# Side-chain replacements in an antibody Fv against alkylmercury lyase

Target, alkylmercury lyase from Promicromonosporaceae: MKVELLVVDACPNEAPARDVLRRVLDRVGVNVPIATVVIADDDQAQRYGFHGSPSFHVDGQDVFPVPGARPGVACRVYPTSAGLRGVPDDEALAAAVAARAAR

Starting Fv: VH: QVQLVQSGAEVKKPGSSVKVSCKASGGNFLNLVKHWVRQAPGQGLEWMGEILLEEDYTDYNQRFKGRVTITADESTSTAYMELSSLRSEDTAVYYCARGSQRIPFFIMAIWGQGTLVTVSS VL: DIVMTQTPLSLSVTPGQPASISCRSSQSLRDSDYSNYAHWYLQKPGQSPQLLIYEEPPGLSGVPDRFSGSGSGTDFTLKISRVEAEDVGVYYCMQPVKKPYTFGQGTKLEIK

Computed backbone of the complex, before any changes:
């Protein structure tokens, strides 16, 4: 199982996103390191299927797939219980990771 | 350069509805937050609500609950705000505003020209 | 709702002189993600609002460097180091932390 945190350079949400992802992996019982991938340009975004920073990939797939999303260097928005935020809720990410782990 | 172009001014009677459009050029329409803000004559700014199509997400200022509906159409890159049960105090300029790809995503970075809605009997 | 209170509500400034506008929130804007900042908008006569400051302190592209924002918690300040004729209009602070997003009542800046 390969877990990736995809960000743009100097993303202010990188550290919070890593913290959420680490908590979630511990909760779900997935003891793997987080690989950080820095997306530098739109060509790289296309290759990774990256449509905004931060993104969370398990086995090369975004855990929050968005049909029709356009890959690119951009910020990403997550709906949360407190409104729109730059990182998802712990519960939402845990559910998304657990769904991928069951495959 | 991204532009937001709104529909023209409207004169409405009390009790009716108005639907204002906001067409965007450029950028990814799906993942940018669209906002509606109004300004009554001589008054300040009042946030009405927002939509993010990518997440099938809308949220409204409670002041307008039940009267405002915000929608968007990706194929035409157009957002809409419909305000129902109009009252004279709804007379205002209605602005659409949009986030940007490169700065924090929920910021009202780019604004439309505004649409005057006059509610009179 | 978080109330944003601006002072002064009106300001007349001689060109070339500094200006300062204060904004106070009824609740702390601190949050682990974004809540250390108020946003600032300028509405020039007959125009739509425009974003001036979204990060305090600034690094805002496309806005003259004579504009700067500062503050945290409940107290925020917009400063103009040297006021120019093109700076006339109404300045609004806004809190982006808790829905509904709320604006201050505005500060009208005029040239003396």
């Amino acid at each position: 199982m390969k877990v990736e945190l995809l960000v743009v350079d100097a993303c202010p949400n990188e550290a919070p996103a890593r913290d959420v992802l680490r908590r979630v992996l511990d909760r779900v019982g997935v003891n793997v390191p987080i690989a950080t991938v820095v997306i530098a340009d739109d060509d790289q975004a296309q290759r990774y299927g990256f449509h905004g920073s931060p993104s969370f990939h398990v086995d090369g797939q975004d855990v929050f797939p968005v049909p029709g999303a356009r890959p690119g260097v951009a910020c990403r928005v997550y709906p949360t219980s407190a409104g729109l935020r730059g990182v998802p809720d712990d519960e939402a990410l845990a559910a998304a990771v657990a769904a991928r782990a069951a495959r | 350069q991204v532009q937001l172009v709104q529909s023209g001014a409207e004169v409405k009677k009390p009790g009716s509805s108005v639907k204002v459009s906001c067409k965007a050029s450029g950028g990814n329409f799906l993942n940018l937050v669209k906002h509606w803000v109004r300004q009554a004559p001589g008054q300040g700014l009042e946030w009405m609500g927002e939509i993010l199509l990518e997440e099938d997400y809308t949220d409204y200022n409670q002041r307008f609950k039940g009267r405002v509906t915000i929608t968007a159409d990706e194929s035409t890159s157009t957002a809409y705000m419909e305000l129902s049960s109009l009252r004279s105090e709804d007379t205002a300029v209605y602005y659409c505003a949009r986030g940007s790809q490169r700065i924090p995503f929920f910021i009202m970075a780019i604004w439309g020209q505004g649409t005057l809605v006059t509610v009179s009997s | 709702d978080i109330v944003m209170t601006q002072t002064p509500l009106s300001l007349s400034v001689t060109p070339g002189q500094p200006a300062s506008i204060s904004c106070r929130s009824s609740q702390s804007l601190r949050d682990s993600d974004y809540s250390n900042y108020a946003h600032w908008y300028l509405q020039k006569p007959g125009q739509s609002p425009q974003l001036l400051i979204y990060e305090e302190p600034p690094g805002l592209s496309g806005v003259p460097d004579r504009f700067s924002g500062s503050g945290s918690g409940t107290d925020f300040t917009l400063k103009i180091s040297r006021v120019e004729a093109e700076d006339v209009g109404v300045y609004y602070c806004m809190q982006p932390v808790k829905k509904p997003y709320t604006f201050g009542q505005g500060t009208k800046l005029e040239i003396k």

The site consisted mostly of target loops: Pro12, His51 and much of the stretch from Val66 to Arg85, together with the helical Asn13. Rich in valine, alanine, proline and glycine, it offered nonpolar surface for packing and backbone groups for hydrogen bonds.

Binder residues carry H: or L: for the heavy or light chain, and target residues have no prefix. Numbering is sequential along each chain. Every structure and binding outcome here came from computation, not experiment. Each round was compared with the baseline, the best design up to that point.

## Round 1: H:Asn31Asp + H:Leu52Tyr + H:Arg102His

Introduced into the binder, these replacements gave a compromised predicted affinity. They touched all three heavy-chain CDRs, but neither the start nor the variant could be placed reliably on the target, so contacts offered no explanation.

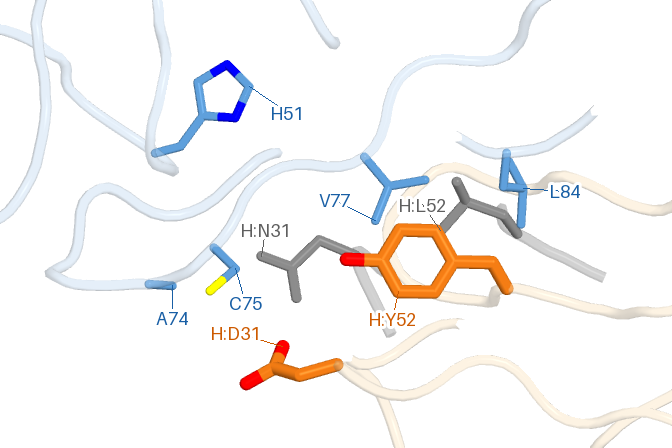
H:Leu52Tyr and H:Asn31Asp near target His51, Val77 and Leu84, with old side chains gray, new ones orange and target residues blue. Only one of the repeated predictions is pictured each time, with dashes for its possible hydrogen bonds; the discussion ignores those that don't recur across predictions.

## Round 2: H:Phe106Ile

With H:Phe106Ile, the predicted affinity rose, and the variant became the baseline. The Fv now took up a defined position on the target, although this CDR-H3 isoleucine made no lasting contact with it. The benefit was presumably indirect: a smaller, branched side chain may have let the loop adopt a more suitable shape.

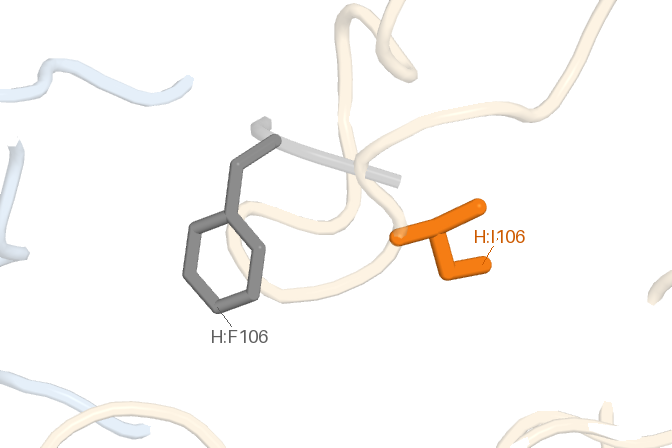
H:Phe106Ile, with the old binder laid onto the new pose and no target residue near enough to draw.

## Round 3: H:Glu55Asp + H:Tyr57Phe + L:Lys99His

These changes decreased the binder's computed affinity. In the baseline's CDR-H2, H:Glu55 rested on target Pro79, and H:Tyr57 on Pro79 and Leu84. L:Lys99 in CDR-L3 grazed Gly83 and Leu84. Although the replacements were chemically mild, the variant had no dependable binding geometry, and their effects could not be separated.

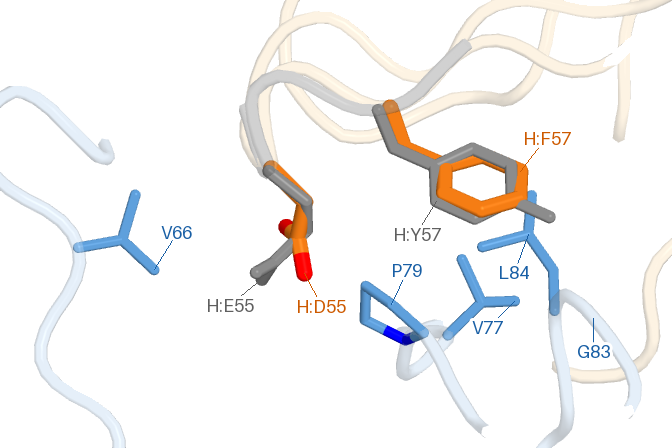
H:Tyr57Phe and H:Glu55Asp near target Val77, Pro79 and Leu84.

## Round 4: H:Glu55Asp

Introducing H:Glu55Asp alone brought a steep decline in predicted binding. Glutamate had lain against target Pro79, whereas the aspartate variant had no clear placement. Aspartate keeps the charge but holds it closer to the backbone, which may have been awkward beside a nonpolar proline ring. Even a conservative replacement could be costly.

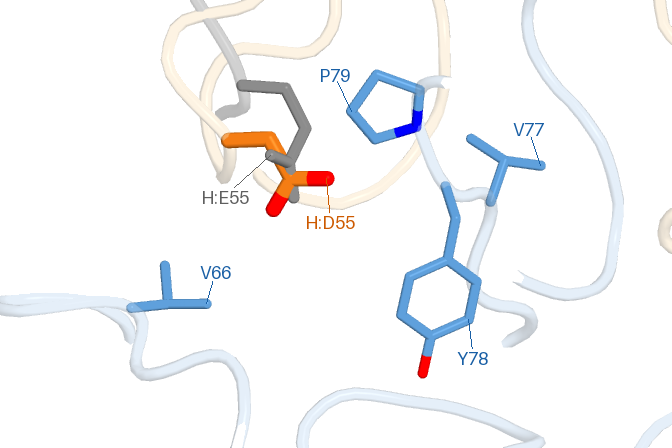
H:Glu55Asp near target Val66, Val77, Tyr78 and Pro79.

## Round 5: L:Asp31Tyr

By the model's reckoning, the L:Asp31Tyr variant was a weaker binder than the baseline. This CDR-L1 aspartate had no persistent target contact, and with tyrosine the complex became uncertain. The contacts did not explain the loss.

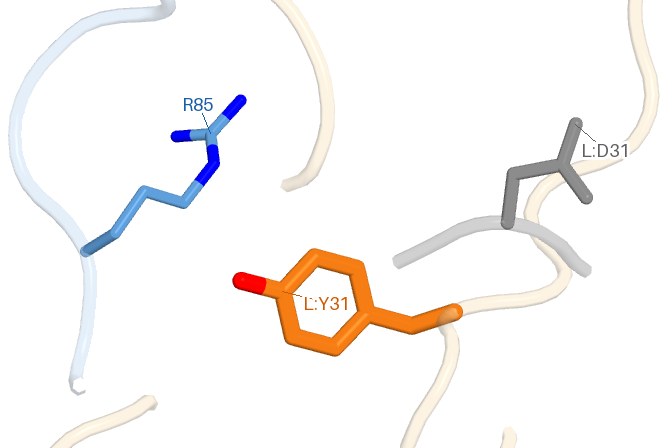
L:Asp31Tyr near target Arg85, with the variant laid onto the baseline's pose.

## Round 6: H:Leu30Lys + H:Gln101Pro + L:Tyr34Thr

Predicted affinity following these replacements turned out far lower, and no reliable complex emerged. H:Leu30 had brushed target Gly68 and Ala69, and L:Tyr34 had covered Arg85 and Gly86. H:Gln101 in CDR-H3 had packed against Ala74 and shared a backbone-to-backbone hydrogen bond with Cys75. Proline restricts the backbone and lacks an amide hydrogen, so it may have disrupted that pairing, though it was not tested alone.

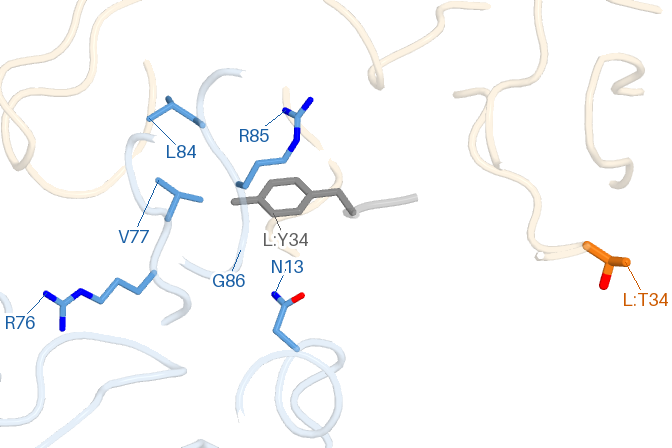
L:Tyr34Thr near target Asn13, Arg85 and Gly86, with the variant laid onto the baseline's pose.

## Round 7: H:Glu55Met + H:Tyr57Val + H:Pro104Val

Introduced together, these replacements severely compromised the modelled affinity. H:Glu55 and H:Tyr57 had shared target Pro79, while H:Pro104 had sat against Pro12 and Cys75. The variant's position was unresolved. Losing a broad aromatic ring in one loop and a stiffening proline in another could both have contributed.

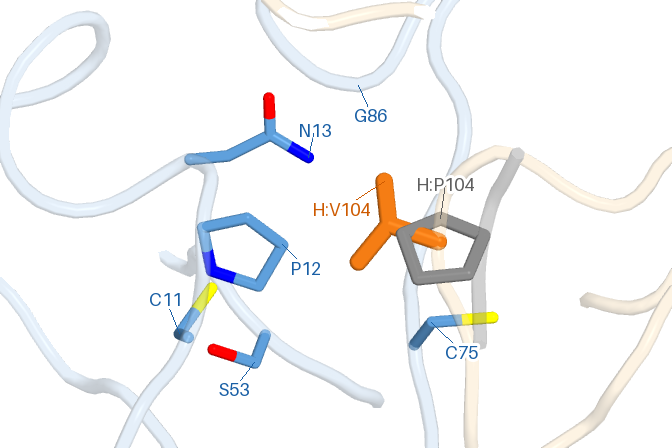
H:Pro104Val near target Cys11, Pro12, Asn13 and Cys75.

## Round 8: H:Arg102Pro + L:Tyr34Val + L:Val97Leu

With this trio, the predicted affinity fell sharply, leaving no trustworthy arrangement. H:Arg102 had only skimmed target Val73 and Cys75, but L:Tyr34 had packed against Arg85, and the L:Val97 backbone had hydrogen-bonded to that arginine. Leucine retains the same backbone groups, so the missing ring or a proline-distorted CDR-H3 seemed likelier causes, neither of them proven.

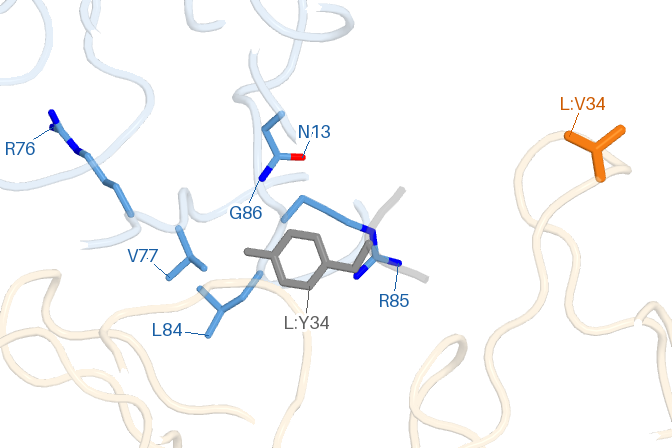
L:Tyr34Val near target Leu84, Arg85 and Gly86, with the variant laid onto the baseline's pose.

## Round 9: L:Ser35Phe

Within CDR-L1, the L:Ser35Phe change decreased the expected affinity. The serine had no stable target contact, and the variant could not be positioned with confidence. A bulky ring may have disturbed the loop, but no contact showed this.

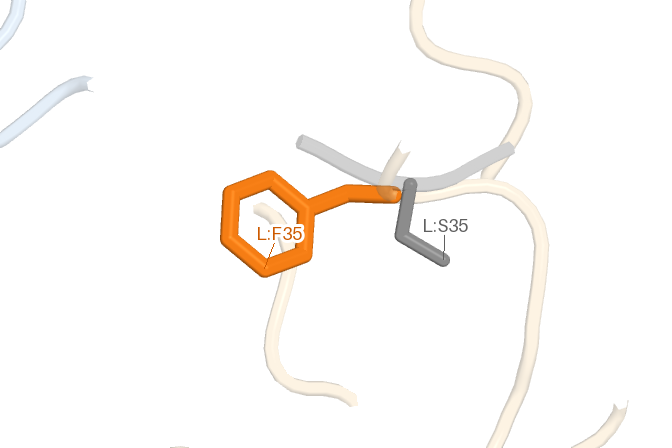
L:Ser35Phe, with no target residue near enough to draw.

## Round 10: H:Tyr57Trp + H:Arg102Asn + L:Tyr34Arg

Introducing these three brought a decline in predicted binding and an ill-defined complex. Tryptophan may have been too large for the place H:Tyr57 held on target Pro79 and Leu84. L:Arg34 put a positive charge where tyrosine had met Arg85, inviting repulsion. Neither effect was isolated from the change at the lightly engaged H:Arg102.

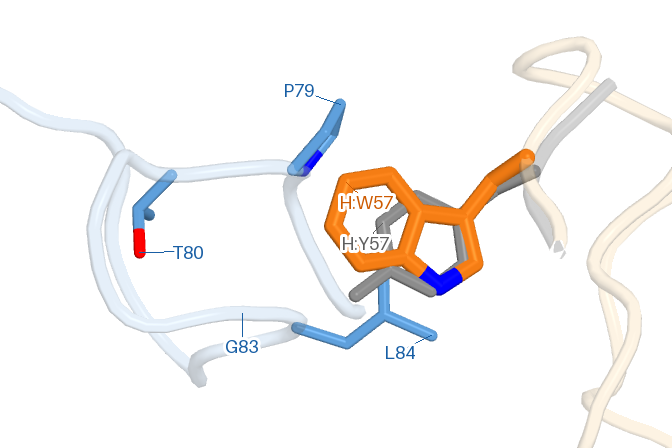
H:Tyr57Trp near target Pro79, Thr80, Gly83 and Leu84.

## Round 11: H:Asn28Ser + H:Pro104His + L:Tyr34Thr

By the model's reckoning, this variant bound more weakly than the baseline. Its own contacts could not be assigned. H:Asn28 had made only glancing contact with target Arg70, so the cost more plausibly came from replacing H:Pro104 on Pro12 and Cys75, or L:Tyr34 on Arg85 and Gly86. The round 2 design remained the baseline.

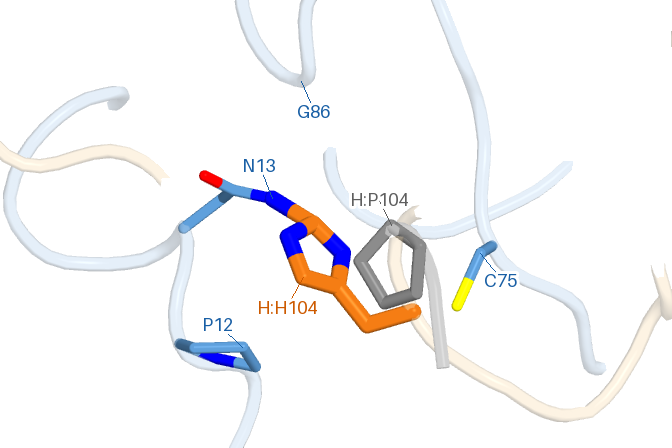
H:Pro104His near target Pro12, Asn13, Cys75 and Gly86.

## Round 12: H:Arg102Leu + H:Ile103Arg + L:Lys99Tyr

Predicted affinity following these replacements turned out far higher, and all three were carried forward. H:Leu102 packed against target Val73, which arginine had only skimmed, pairing two nonpolar side chains. L:Tyr99 replaced the lysine's faint contacts with packing on Gly83 and a hydrogen bond to the Leu84 backbone. Glycine, lacking a side chain, lets a flat ring approach closely. H:Arg103 grazed Cys75 just as isoleucine had. The firmer contacts probably explained the gain, though their shares were unknown.

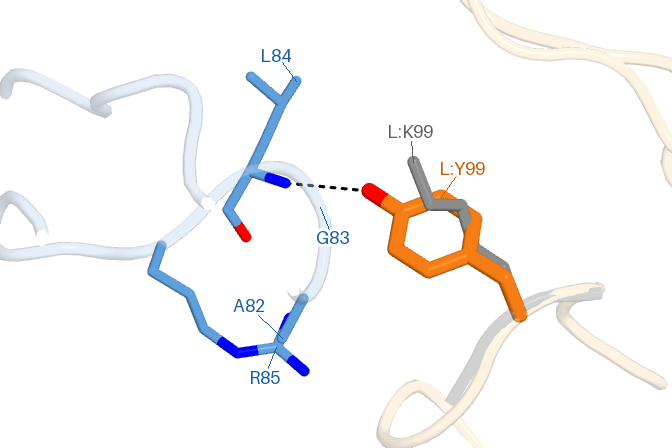
L:Lys99Tyr near target Ala82, Gly83, Leu84 and Arg85.

## Round 13: H:Phe105Pro + L:Asp31Tyr + L:Tyr34Val

Introduced into the new baseline, this set greatly compromised the computed affinity. H:Phe105 had lain against target Pro12, a favorable aromatic–proline pairing, whereas H:Pro105 made no sustained contact. L:Val34 gave up the tyrosine's packing on Arg85 and Gly86 and its hydrogen bond to the Gly86 backbone, merely brushing Pro12, Asn13 and Pro16. L:Tyr31 gained packing on Arg85, which did not compensate.

Elsewhere, H:Gln101 lost its hydrogen bond to the Val73 backbone, and H:Pro104 came off Pro12, suggesting a wider shift of CDR-H3.

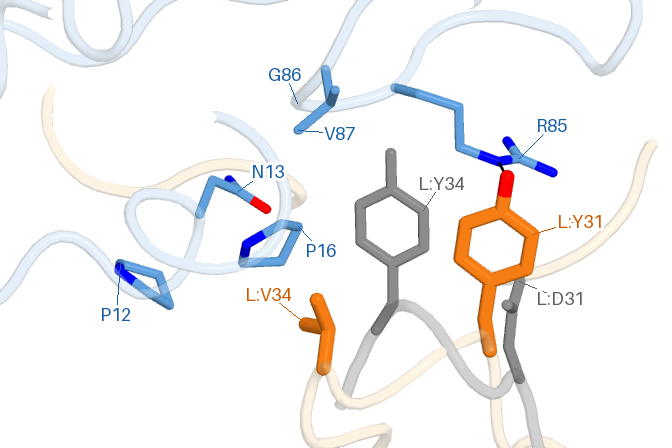
L:Tyr34Val and L:Asp31Tyr near target Pro12, Asn13, Pro16, Arg85 and Gly86.

## Round 14: H:Leu53Pro + H:Glu55Asn + L:Tyr99Leu

With these replacements, the predicted affinity rose, and the variant became the baseline. Contacts at the edited positions did not explain why. Neither H:Leu53 nor H:Pro53 steadily touched the target, and H:Asn55 only grazed Pro79. L:Leu99 lost the hydrogen bond to Leu84 and lightly met Ala82 and Gly83.

However, H:Leu30 now packed against Gly68 and H:Glu50 against Leu84, while L:Tyr34 left Gly86. The Fv may have settled differently on the site. Asparagine resembles aspartate in size but is neutral, hinting that shortening alone had not caused the loss in round 4, although the background here differed.

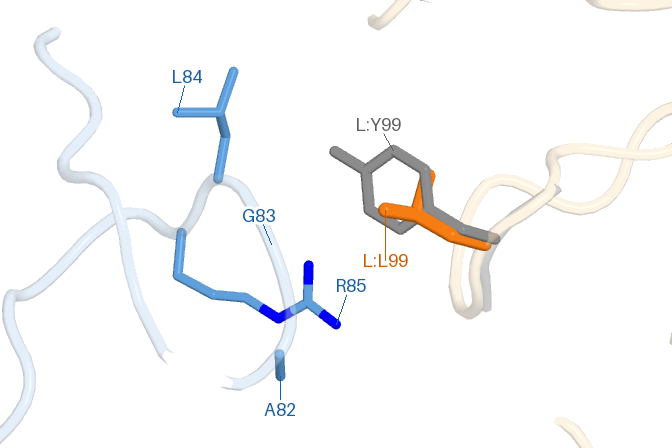
L:Tyr99Leu near target Ala82, Gly83, Leu84 and Arg85.

## Round 15: L:Asp31Tyr + L:Tyr34Val + L:Leu99Tyr

These light-chain changes greatly decreased the predicted affinity. L:Tyr99 recovered its packing on target Gly83 and its hydrogen bond to the Leu84 backbone, and L:Tyr31 just reached Arg85. Neither L:Tyr34 nor L:Val34 held a steady contact, while H:Leu30 slid from Gly68 to Ala69. The contacts poorly explained so large a loss. Both CDR-L1 replacements had appeared only in losing variants, so an effect on that loop's shape was plausible.

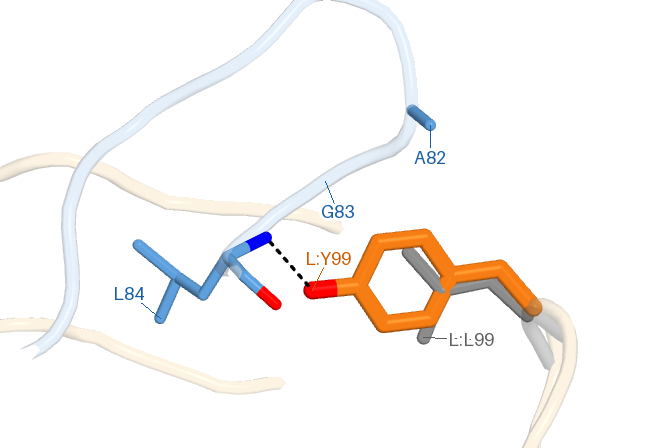
L:Leu99Tyr near target Ala82, Gly83 and Leu84.

## The final design

The best design came from round 14: VH: QVQLVQSGAEVKKPGSSVKVSCKASGGNFLNLVKHWVRQAPGQGLEWMGEILPENDYTDYNQRFKGRVTITADESTSTAYMELSSLRSEDTAVYYCARGSQLRPFIIMAIWGQGTLVTVSS VL: DIVMTQTPLSLSVTPGQPASISCRSSQSLRDSDYSNYAHWYLQKPGQSPQLLIYEEPPGLSGVPDRFSGSGSGTDFTLKISRVEAEDVGVYYCMQPVKLPYTFGQGTKLEIK

It carried H:Leu53Pro + H:Glu55Asn + H:Arg102Leu + H:Ile103Arg + H:Phe106Ile + L:Lys99Leu. It was predicted to bind far better than the start, with a confidently modelled interface.

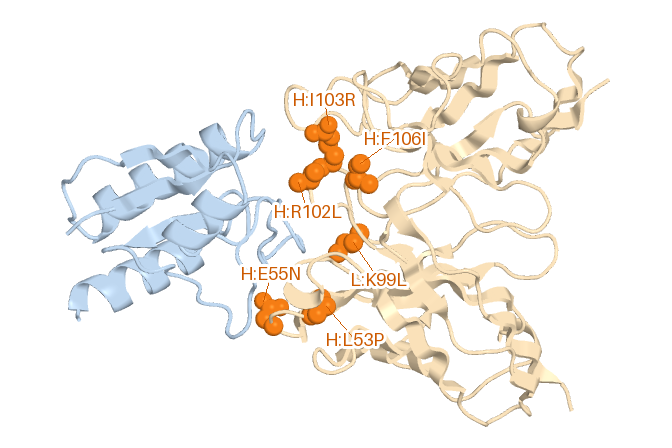
The final complex, with the target pale blue, the binder pale orange and side chains that differ from the start as orange spheres.

## What this target wanted from a binder

The predictions favored nonpolar packing, mainly by the heavy chain, supported by hydrogen bonds to the target's backbone. In CDR-H3, H:Gln101 bonded to Val73 and Cys75, aliphatic H:Leu102 met Val73, and the rings of H:Pro104 and H:Phe105 covered Pro12. Isoleucine was preferred to phenylalanine at H:106.

A second cluster gathered H:Val33, H:Glu50, H:Leu52 and aromatic H:Tyr57 around target Leu84, extending to Val77 and Pro79. H:Leu30 and H:Glu54 rested on Gly68 and Val66. Polar H:Asn28 and H:Asn31 bonded to the backbones of Arg70 and His51, and the L:Val97 backbone bonded to Arg85.

The predictions disfavored H:Glu55Asp, L:Asp31Tyr and L:Ser35Phe, each tested alone. Variants replacing H:Tyr57, H:Gln101, H:Pro104, H:Phe105 or L:Tyr34 also lost, though always with other edits present. Overall, the predictions favored preserving both heavy-chain clusters and leaving CDR-L1 intact, even where it made no steady contact.